The target is a DUF924 domain-containing protein from Aphanomyces.

Target sequence: MAAAAVHARIQSQATSILQFWFGTAYPLNIQMRQMWFMKEAAIDERIRDAFGALVSDILDADSSALLPLLHESQADVKVATVLCLDQFTRNIYRDQPDAFSGDRVTQKFVMDTVDSPSAMRQIKQLHALAQGFFFMPLMHSEEAHVHDVAQRVYNDLVAESVANPALHATLTNFAKFELDHKVIIDRFGRYPHRNAILGRESTPEEIAFLQQPNSSF

Starting minibinder sequence: PTEEEKRIMAEMRKAFLIIVNAKTNDKADAGLDKMVEILDLNGDSPHITDTYLELFSALMKRMRQ

Predicted starting complex, target first:
């Protein structure tokens, strides 16, 4: 499907995607949701049924043609795209290599956004939890330098939220997730918990690590 | 912590048990909403804030299993 057609489909479904993930009152009344953290087949099925065709079309699109269109899009369209490629792929393709198939494109999109002051100003107008999910592809990166950026954006969200106790505590936990991810990448240069899924042979040190609690997310 | 803080911390732990025992996402989300509400009303208490962080961390560890 042509990139412009895929972009138009994202635009038409953006509200449905955001209301599904953040609640029917989006952008208002955003609160923490169990489905963000729970691995449940029923949630995976709902996402696959509602958005699976769109996610597949985005994954198959020519990213060199699609990304410029996304960079010119409204913030809601940008967040909806990131949710499709970073979150919905993990639900739809759970325990399959395709769970990670959107990561390279989405990481580039988010890094380009952080490097653009005007694009970053647009994202910073969103609710802090929506920003948290927009930046989450950086947390999922296997590239160490990307985690320097990830730490910065999550630490900024924590600092910006000090006046709202529950939001601040929640974003502090998001920043801790980033730190937990970065520690693994600093140690191994990759996520050992992805090795079996991706057909990558684990080293003896990775095998020992995988026996520990908290070796995956 | 004061006796009032202990009572509020107990209410937060009760909300946590609602989440852990929930059979539906809506019921779990109601428990999460309650934990958030309690912290927002009591954010100047280090004890209540620490209870929130402890319980949220426990939820995250449970989800990893």
């Amino acid at each position: 499907m042509a990139a412009a057609a895929v972009h138009a489909r994202i635009q038409s479904q953006a509200t449905s995607i955001l209301q599904f993930w953040f609640g029917t009152a989006y952008p208002l009344n955003i609160q923490m949701r169990q489905m963000w953290f729970m691995k449940e087949a029923a949630i995976d099925e709902r996402i696959r049924d509602a958005f699976g065709a769109l996610v597949s079309d985005i994954l198959d699109a020519d990213s060199s043609a699609l990304l410029p269109l996304l960079h010119e899009s409204q913030a809601d369209v940008k967040v909806a795209t990131v949710l499709c490629l970073d979150q919905f792929t993990r639900n739809i393709y759970r325990d399959q290599p395709d769970a990670f198939s959107g990561d390279r494109v989405t990481q580039k999109f988010v890094m380009d956004t952080v490097d653009s002051p005007s694009a970053m100003r647009q994202i910073k107008q969103l609710h802090a939890l929506a920003q948290g999910f927009f930046f989450m592809p950086l947390m999922h990166s296997e590239e160490a330098h990307v985690h320097d950026v990830a730490q910065r954006v999550y630490n900024d969200l924590v600092a910006e939220s000090v006046a709202n106790p529950a939001l601040h505590a929640t974003l502090t936990n998001f920043a801790k997730f980033e730190l937990d991810h970065k520690v693994i990448i600093d140690r191994f240069g990759r996520y050992p918990h992805r090795n079996a899924i991706l057909g990558r042979e684990s080293t003896p040190e990775e095998i020992a690590f995988l026996q520990q609690p908290n070796s995956s997310f | 912590p004061t006796e009032e803080e202990k009572r509020i911390m107990a209410e937060m732990r009760k909300a946590f048990l609602i989440i852990v025992n929930a059979k539906t996402n809506d019921k779990a989300d109601a428990g999460l909403d309650k934990m958030v509400e309690i912290l927002d009303l009591n954010g100047d208490s280090p004890h209540i804030t620490d209870t929130y962080l402890e319980l949220f961390s426990a939820l995250m560890k449970r989800m990893r299993q």

All structures and outcomes here are computed predictions, and none has been tested by experiment.

## Step 1: L39R and M60L

Problem: The starting design is our first reference. What happens with L39R in binder helix 2 and M60L in helix 3?

Solution: Predicted binding is reduced. Binder Leu39 rests against target Pro165 and Ala166, and binder Met60 against target Phe37 and Phe177. A charge or a branched side chain may fit these nonpolar patches poorly, but the variant cannot be placed reliably, and neither swap can be blamed alone.

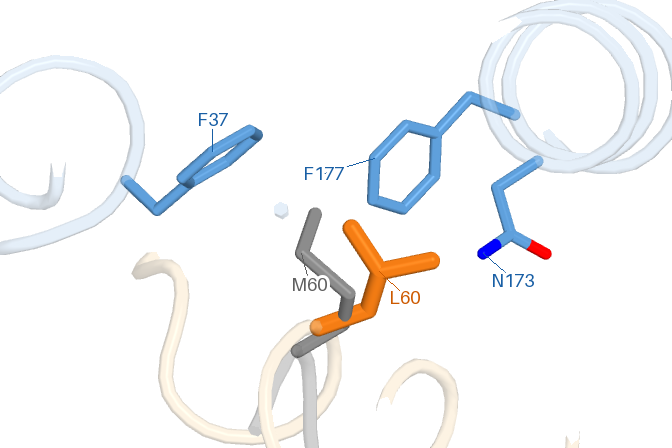
M60L near target Phe37, Asn173 and Phe177, overlaid on the reference pose, with the old side chain gray, the new one orange and target residues blue. The close-ups each come from a single predicted structure, whose polar contacts are dashed; the description keeps to bonds found in a majority of the models.

## Step 2: N25I and A28I

Problem: How does binder helix 2 respond to the isoleucines of N25I and A28I?

Solution: The variant is predicted to bind worse. Binder Asn25 only grazes target Gln34, Glu40 and Ile43, while binder Ala28 sits against that glutamine. Bulky hydrocarbons may crowd this largely polar area, though the new binding position is too uncertain to tell.

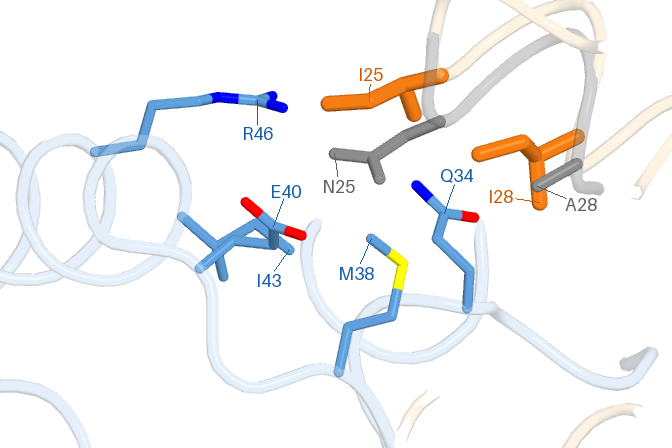
N25I and A28I near target Gln34, Glu40 and Ile43.

## Step 3: Y52Q

Problem: Y52Q trades a ring for an amide in binder helix 3. What follows?

Solution: Predicted binding is reduced. Binder Tyr52 lies against target Ala169 and hydrogen-bonds to target Thr170. Glutamine can also form hydrogen bonds, but may lack the necessary reach and packing surface. The variant gives no dependable complex to inspect.

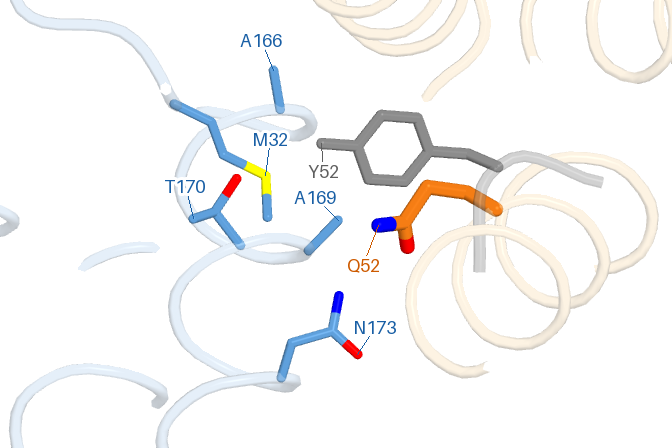
Y52Q beside target Ala166, Ala169 and Thr170.

## Step 4: R64N

Problem: What does a shorter, neutral side chain, R64N, do in the binder's C-terminal tail?

Solution: Predicted binding is greatly improved, and this variant becomes the reference. Binder Arg64 hardly reaches target Phe217. The asparagine instead hydrogen-bonds to target Asn91 and to both the side chain and backbone of Gln87. It also lies against target Arg90, while its backbone bonds to target His140.

Elsewhere, binder Val36, Leu59 and Met63 gain packing with target Met32, Phe37 and Phe133, respectively. A compact amide that both donates and accepts hydrogen bonds seems to anchor the tail in this polar site.

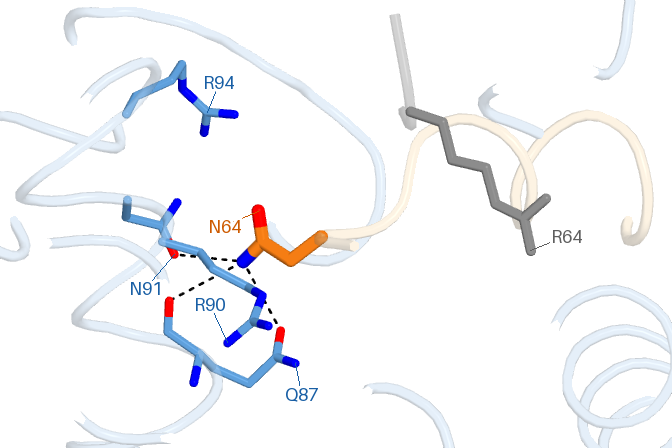
R64N among target Gln87, Arg90 and Asn91, with the old binder overlaid on the new pose.

## Step 5: L53K and Q65S

Problem: Suppose the binder takes L53K in helix 3 and Q65S at its tip. Which way does the prediction move?

Solution: This design is predicted to bind much worse. Binder Lys53 keeps leucine's contacts with target Ala169, Thr172 and Asn173. Binder Ser65 exchanges a hydrogen bond to the target's Ser216 backbone for one to its His181, and binder Asn64 loses its bonds to target Gln87. That disturbance may matter, but the swaps' effects cannot be separated.

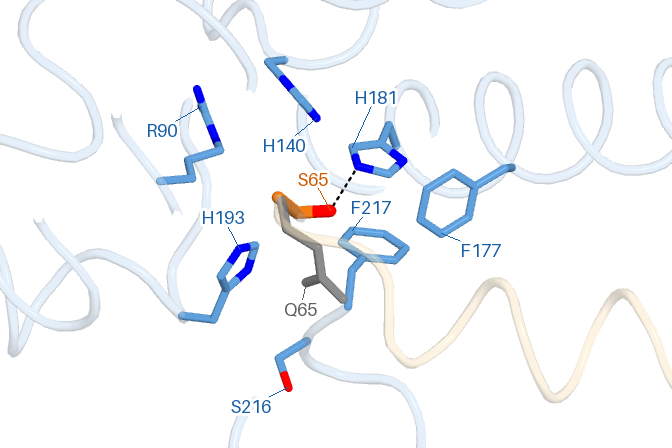
Q65S near target Arg90, His181, Ser216 and Phe217.

## Step 6: N64Y

Problem: How does an aromatic ring fare in the binder's tail, as N64Y?

Solution: Predicted binding drops sharply. Tyrosine settles against target Phe177, Ser216 and Phe217, abandoning asparagine's hydrogen bonds to target Gln87, Asn91 and His140. Binder Met63 also leaves target Phe133 and Met136. The ring is probably too large for the polar site.

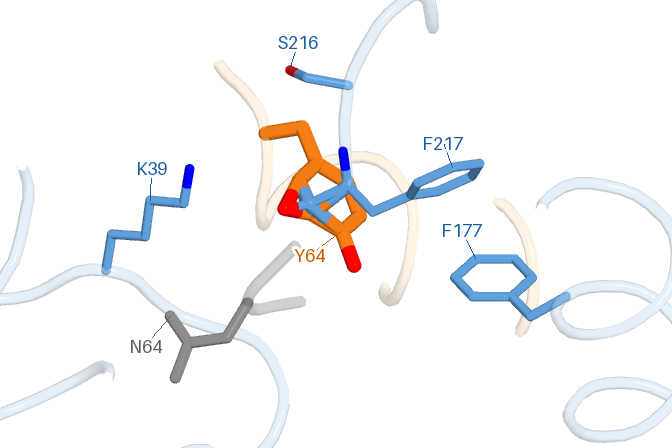
N64Y near target Phe177, Ser216 and Phe217, with the old binder overlaid on the new pose.

## Step 7: F56R and L59K

Problem: F56R and L59K put positive charges on binder helix 3. What would you expect?

Solution: Predicted binding is greatly reduced. Binder Phe56 nestles among target Met32, Phe37, Thr170, Asn173 and Phe174, and binder Leu59 also meets target Phe37. Burying charges on this largely hydrophobic surface is probably costly, although the variant has no trustworthy placement and neither swap is tested alone.

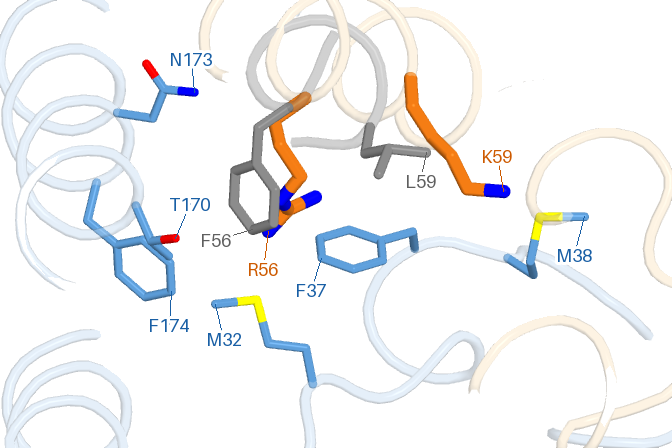
F56R and L59K overlaid on the reference pose, near target Met32, Phe37 and Phe174.

## Step 8: Q65W

Problem: What if the binder ends in tryptophan, through Q65W?

Solution: It is predicted to bind worse. Binder Gln65 touches target Phe217 and hydrogen-bonds to the target's Ser216 backbone, while its own backbone bonds to target Arg90 and Arg194. Tryptophan instead contacts target Met136, His140 and Phe177 and bonds to Gln87. Its bulk may displace its neighbours: binder Met63 loses target Phe133 and Met136, and binder Asn64 loses its bond to the target's Gln87 backbone.

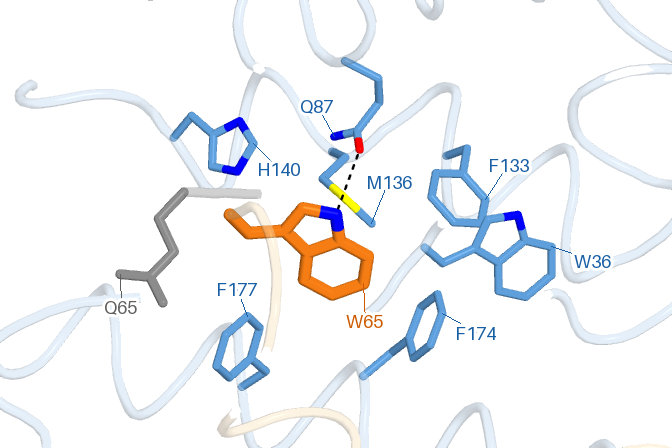
Q65W among target Gln87, Met136, His140 and Phe177.

## Step 9: L59I

Problem: L59I moves a side-chain branch in binder helix 3. What is the effect?

Solution: Predicted binding is strongly reduced. Leucine leans on target Phe37, whereas isoleucine finds no lasting contact. Binder Leu32, Val36 and Met63 also lose packing with target Phe37, Met32 and Phe133, respectively. Since the two side chains are isomers, shape or isoleucine's lower preference for helices is the likely cause.

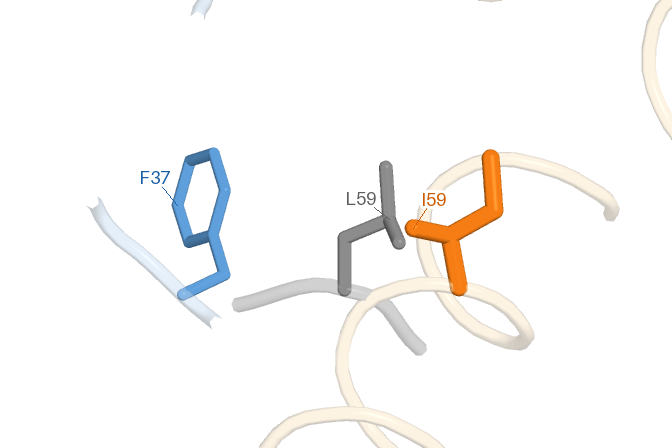
L59I beside target Phe37.

## Step 10: Q65I

Problem: How does isoleucine fare at the binder's tip, with Q65I?

Solution: Predicted binding is improved, so Q65I joins R64N in the reference. Glutamine's hydrogen bonds give way to packing against target Met136, Met139, Phe177, His181 and Phe217, plus a bond from the binder backbone to that histidine. Binder Lys61 gains target Phe177, and binder Met63 gains target Trp36 while losing Met136. A medium-sized hydrophobic group appears to fill this pocket better than glutamine or serine, without tryptophan's crowding.

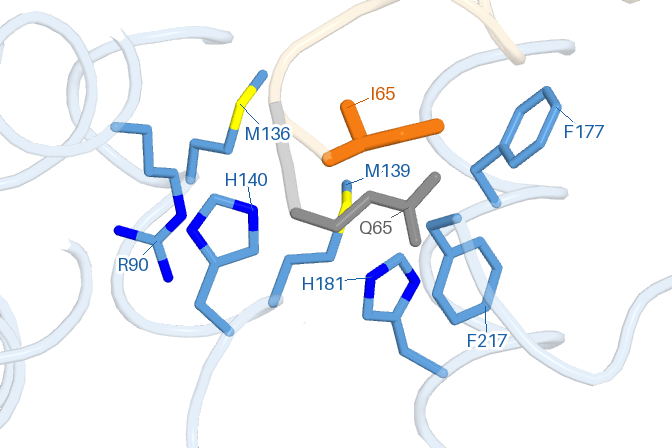
Q65I among target Met136, Met139, Phe177, His181 and Phe217.

## Step 11: M60T

Problem: What comes of shortening a side chain in binder helix 3 with M60T?

Solution: The design is predicted to bind far worse. Methionine spans target Asn173, Phe174 and Phe177, while threonine meets target Phe37 and Phe177. Binder Met63 picks up target Phe174 and Phe177, but binder Leu53 loses target Thr172 and Asn173. The interface seems to rearrange around space that threonine cannot fill.

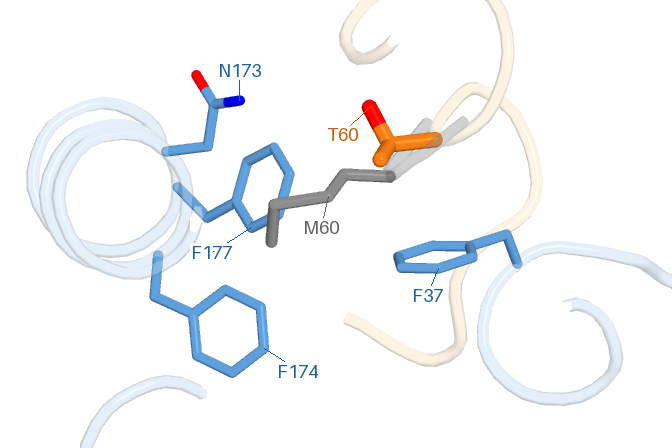
M60T near target Phe37, Asn173, Phe174 and Phe177.

## Step 12: A22T and A28G

Problem: Consider A22T in the binder loop before helix 2, and A28G within that helix. How does the pair do?

Solution: It is predicted to bind better, and both swaps enter the reference. Binder Ala22 only brushes target Gln34, but Thr22 hydrogen-bonds to it through the binder backbone, as does Ile19. Binder Gly28 gives up most of alanine's contact with that glutamine, and binder Lys23 gains a salt bridge to target Glu40. Removing a methyl group may let the loop settle closer, though either swap could be responsible.

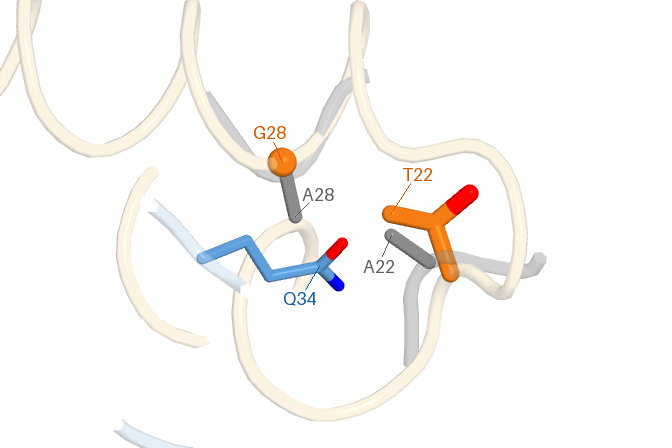
A22T and A28G around target Gln34.

## Step 13: T24N and Y52I

Problem: What happens when T24N in that binder loop accompanies Y52I in helix 3?

Solution: Predicted binding is much reduced. Binder residue 24 skims target Gln34 either way. Binder Ile52 scarcely reaches target Ala169, losing tyrosine's packing across target Ala166, Ala169 and Thr170 and its hydrogen bond to that threonine. Together with step 3, this suggests that the tyrosine matters, although T24N may contribute.

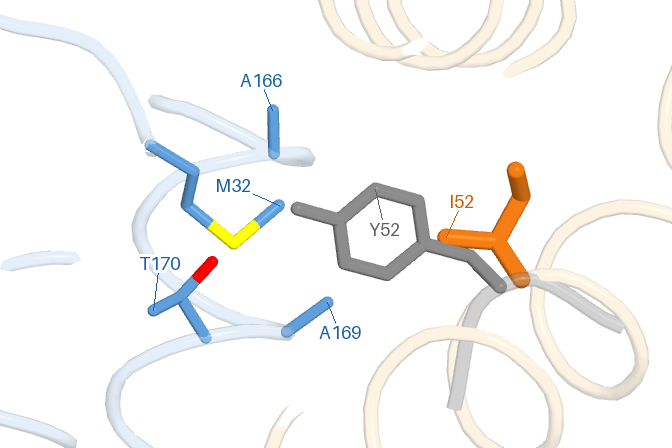
Y52I beside target Ala166, Ala169 and Thr170.

## Step 14: K23L and N64G

Problem: Where do K23L in the binder's loop and N64G in its tail take us?

Solution: The variant is predicted to bind much worse. Leucine cannot reproduce lysine's salt bridge to target Glu40, and glycine has no side chain for target Gln87 and Asn91. Either loss could explain the result, but the new complex is too uncertain to interpret.

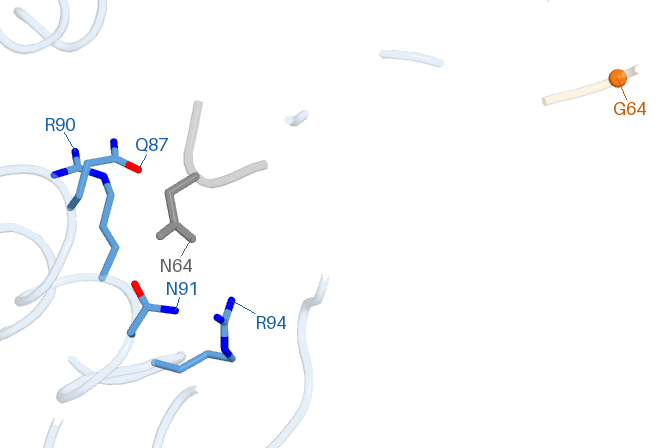
N64G overlaid on the reference pose, near target Gln87, Arg90 and Asn91.

## Step 15: K61H

Problem: K61H replaces a flexible side chain with a ring in binder helix 3. Better, worse or similar?

Solution: Predicted binding is essentially unchanged, and the reference keeps lysine. Both residues lie against target Phe177, which may explain the tolerance. Nearby, binder Ile65 trades target Met136 for Met139.

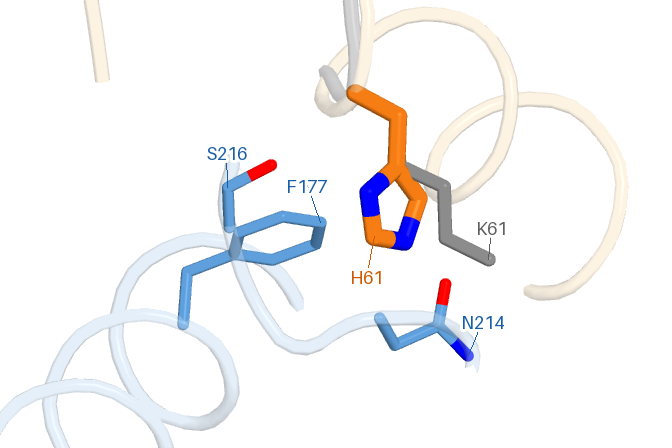
K61H near target Phe177, Asn214 and Ser216.

## Step 16: N64L

Problem: Leucine resembles asparagine in shape but is nonpolar. What does N64L do to the binder?

Solution: Predicted binding is reduced. Leucine stays against target Arg90 and Asn91, but the hydrogen bonds to target Gln87, Asn91 and His140 disappear. Farther away, binder Lys23 loses its salt bridge as binder Thr24 gains contacts. Filling this site is apparently less useful than pairing with its polar groups.

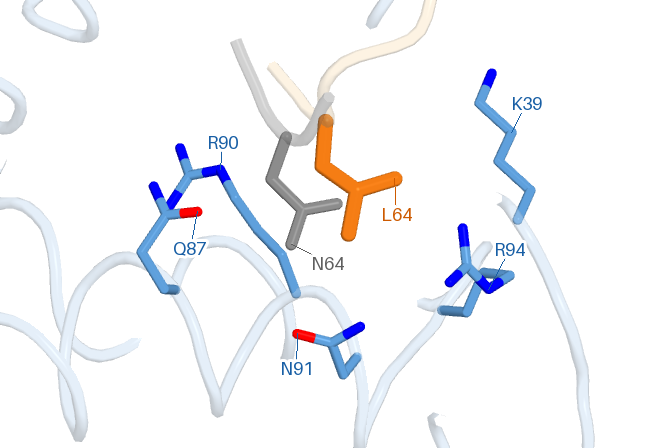
N64L among target Gln87, Arg90 and Asn91.

## Step 17: L32M

Problem: What does an unbranched side chain, L32M, bring to binder helix 2?

Solution: Predicted binding stays about the same, so leucine remains. Binder Leu32 contacts target Met32, Arg33, Gln34 and Phe37. The replacement keeps only target Met32 and Phe37, suggesting that these hydrophobic partners matter most here.

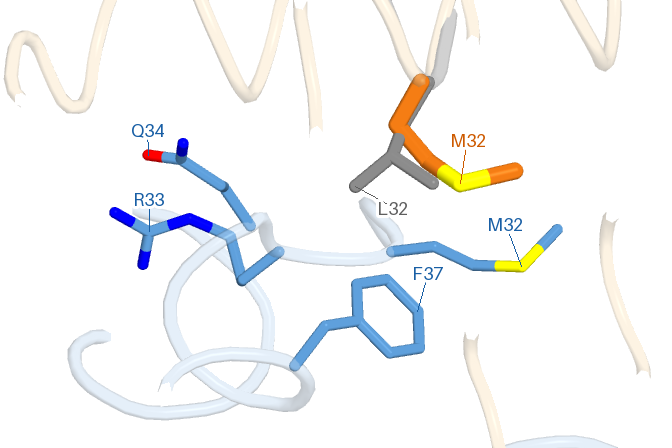
Binder swap L32M near target Met32, Arg33, Gln34 and Phe37.

## What the predictions favor

The best design is the reference from step 12. It carries A22T, A28G, R64N and Q65I and is predicted to bind far better than the start.

Final sequence: PTEEEKRIMAEMRKAFLIIVNTKTNDKGDAGLDKMVEILDLNGDSPHITDTYLELFSALMKRMNI

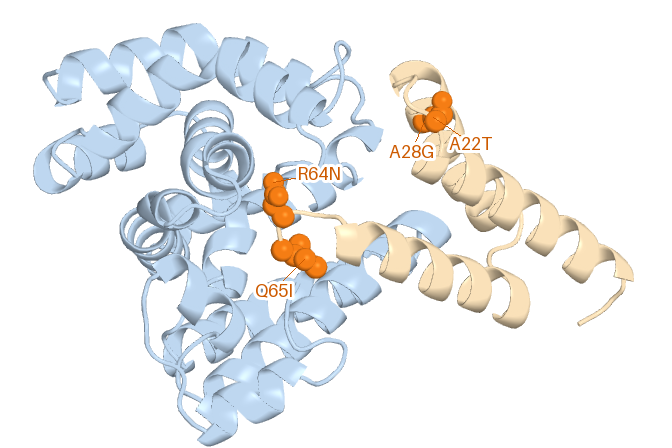
The whole final complex, with the target pale blue, the binder pale orange and side chains that differ from the start as orange spheres.

In the binder's tail, the predictions favor a small amide at 64, facing target Gln87 and Asn91, and a medium-sized hydrophobic residue at 65, facing target Met136, Phe177 and Phe217. Along binder helix 3, they favor Tyr52 for its ring and hydrogen bond, with Phe56, Leu59 and Met60 covering the target's aromatic surface around Phe37, Phe174 and Phe177.

Evidence from paired swaps is less direct. It underlies the case for binder Phe56 and also supports Thr22 with Gly28 near target Gln34, binder Lys23 opposite target Glu40, and a nonpolar binder residue at 39. Binder positions 32 and 61 tolerate methionine and histidine, respectively.

The predictions argue against charges on the binder's hydrophobic face, tryptophan at 65, replacing the amide at 64, and side chains that branch next to the backbone at 59 or 60.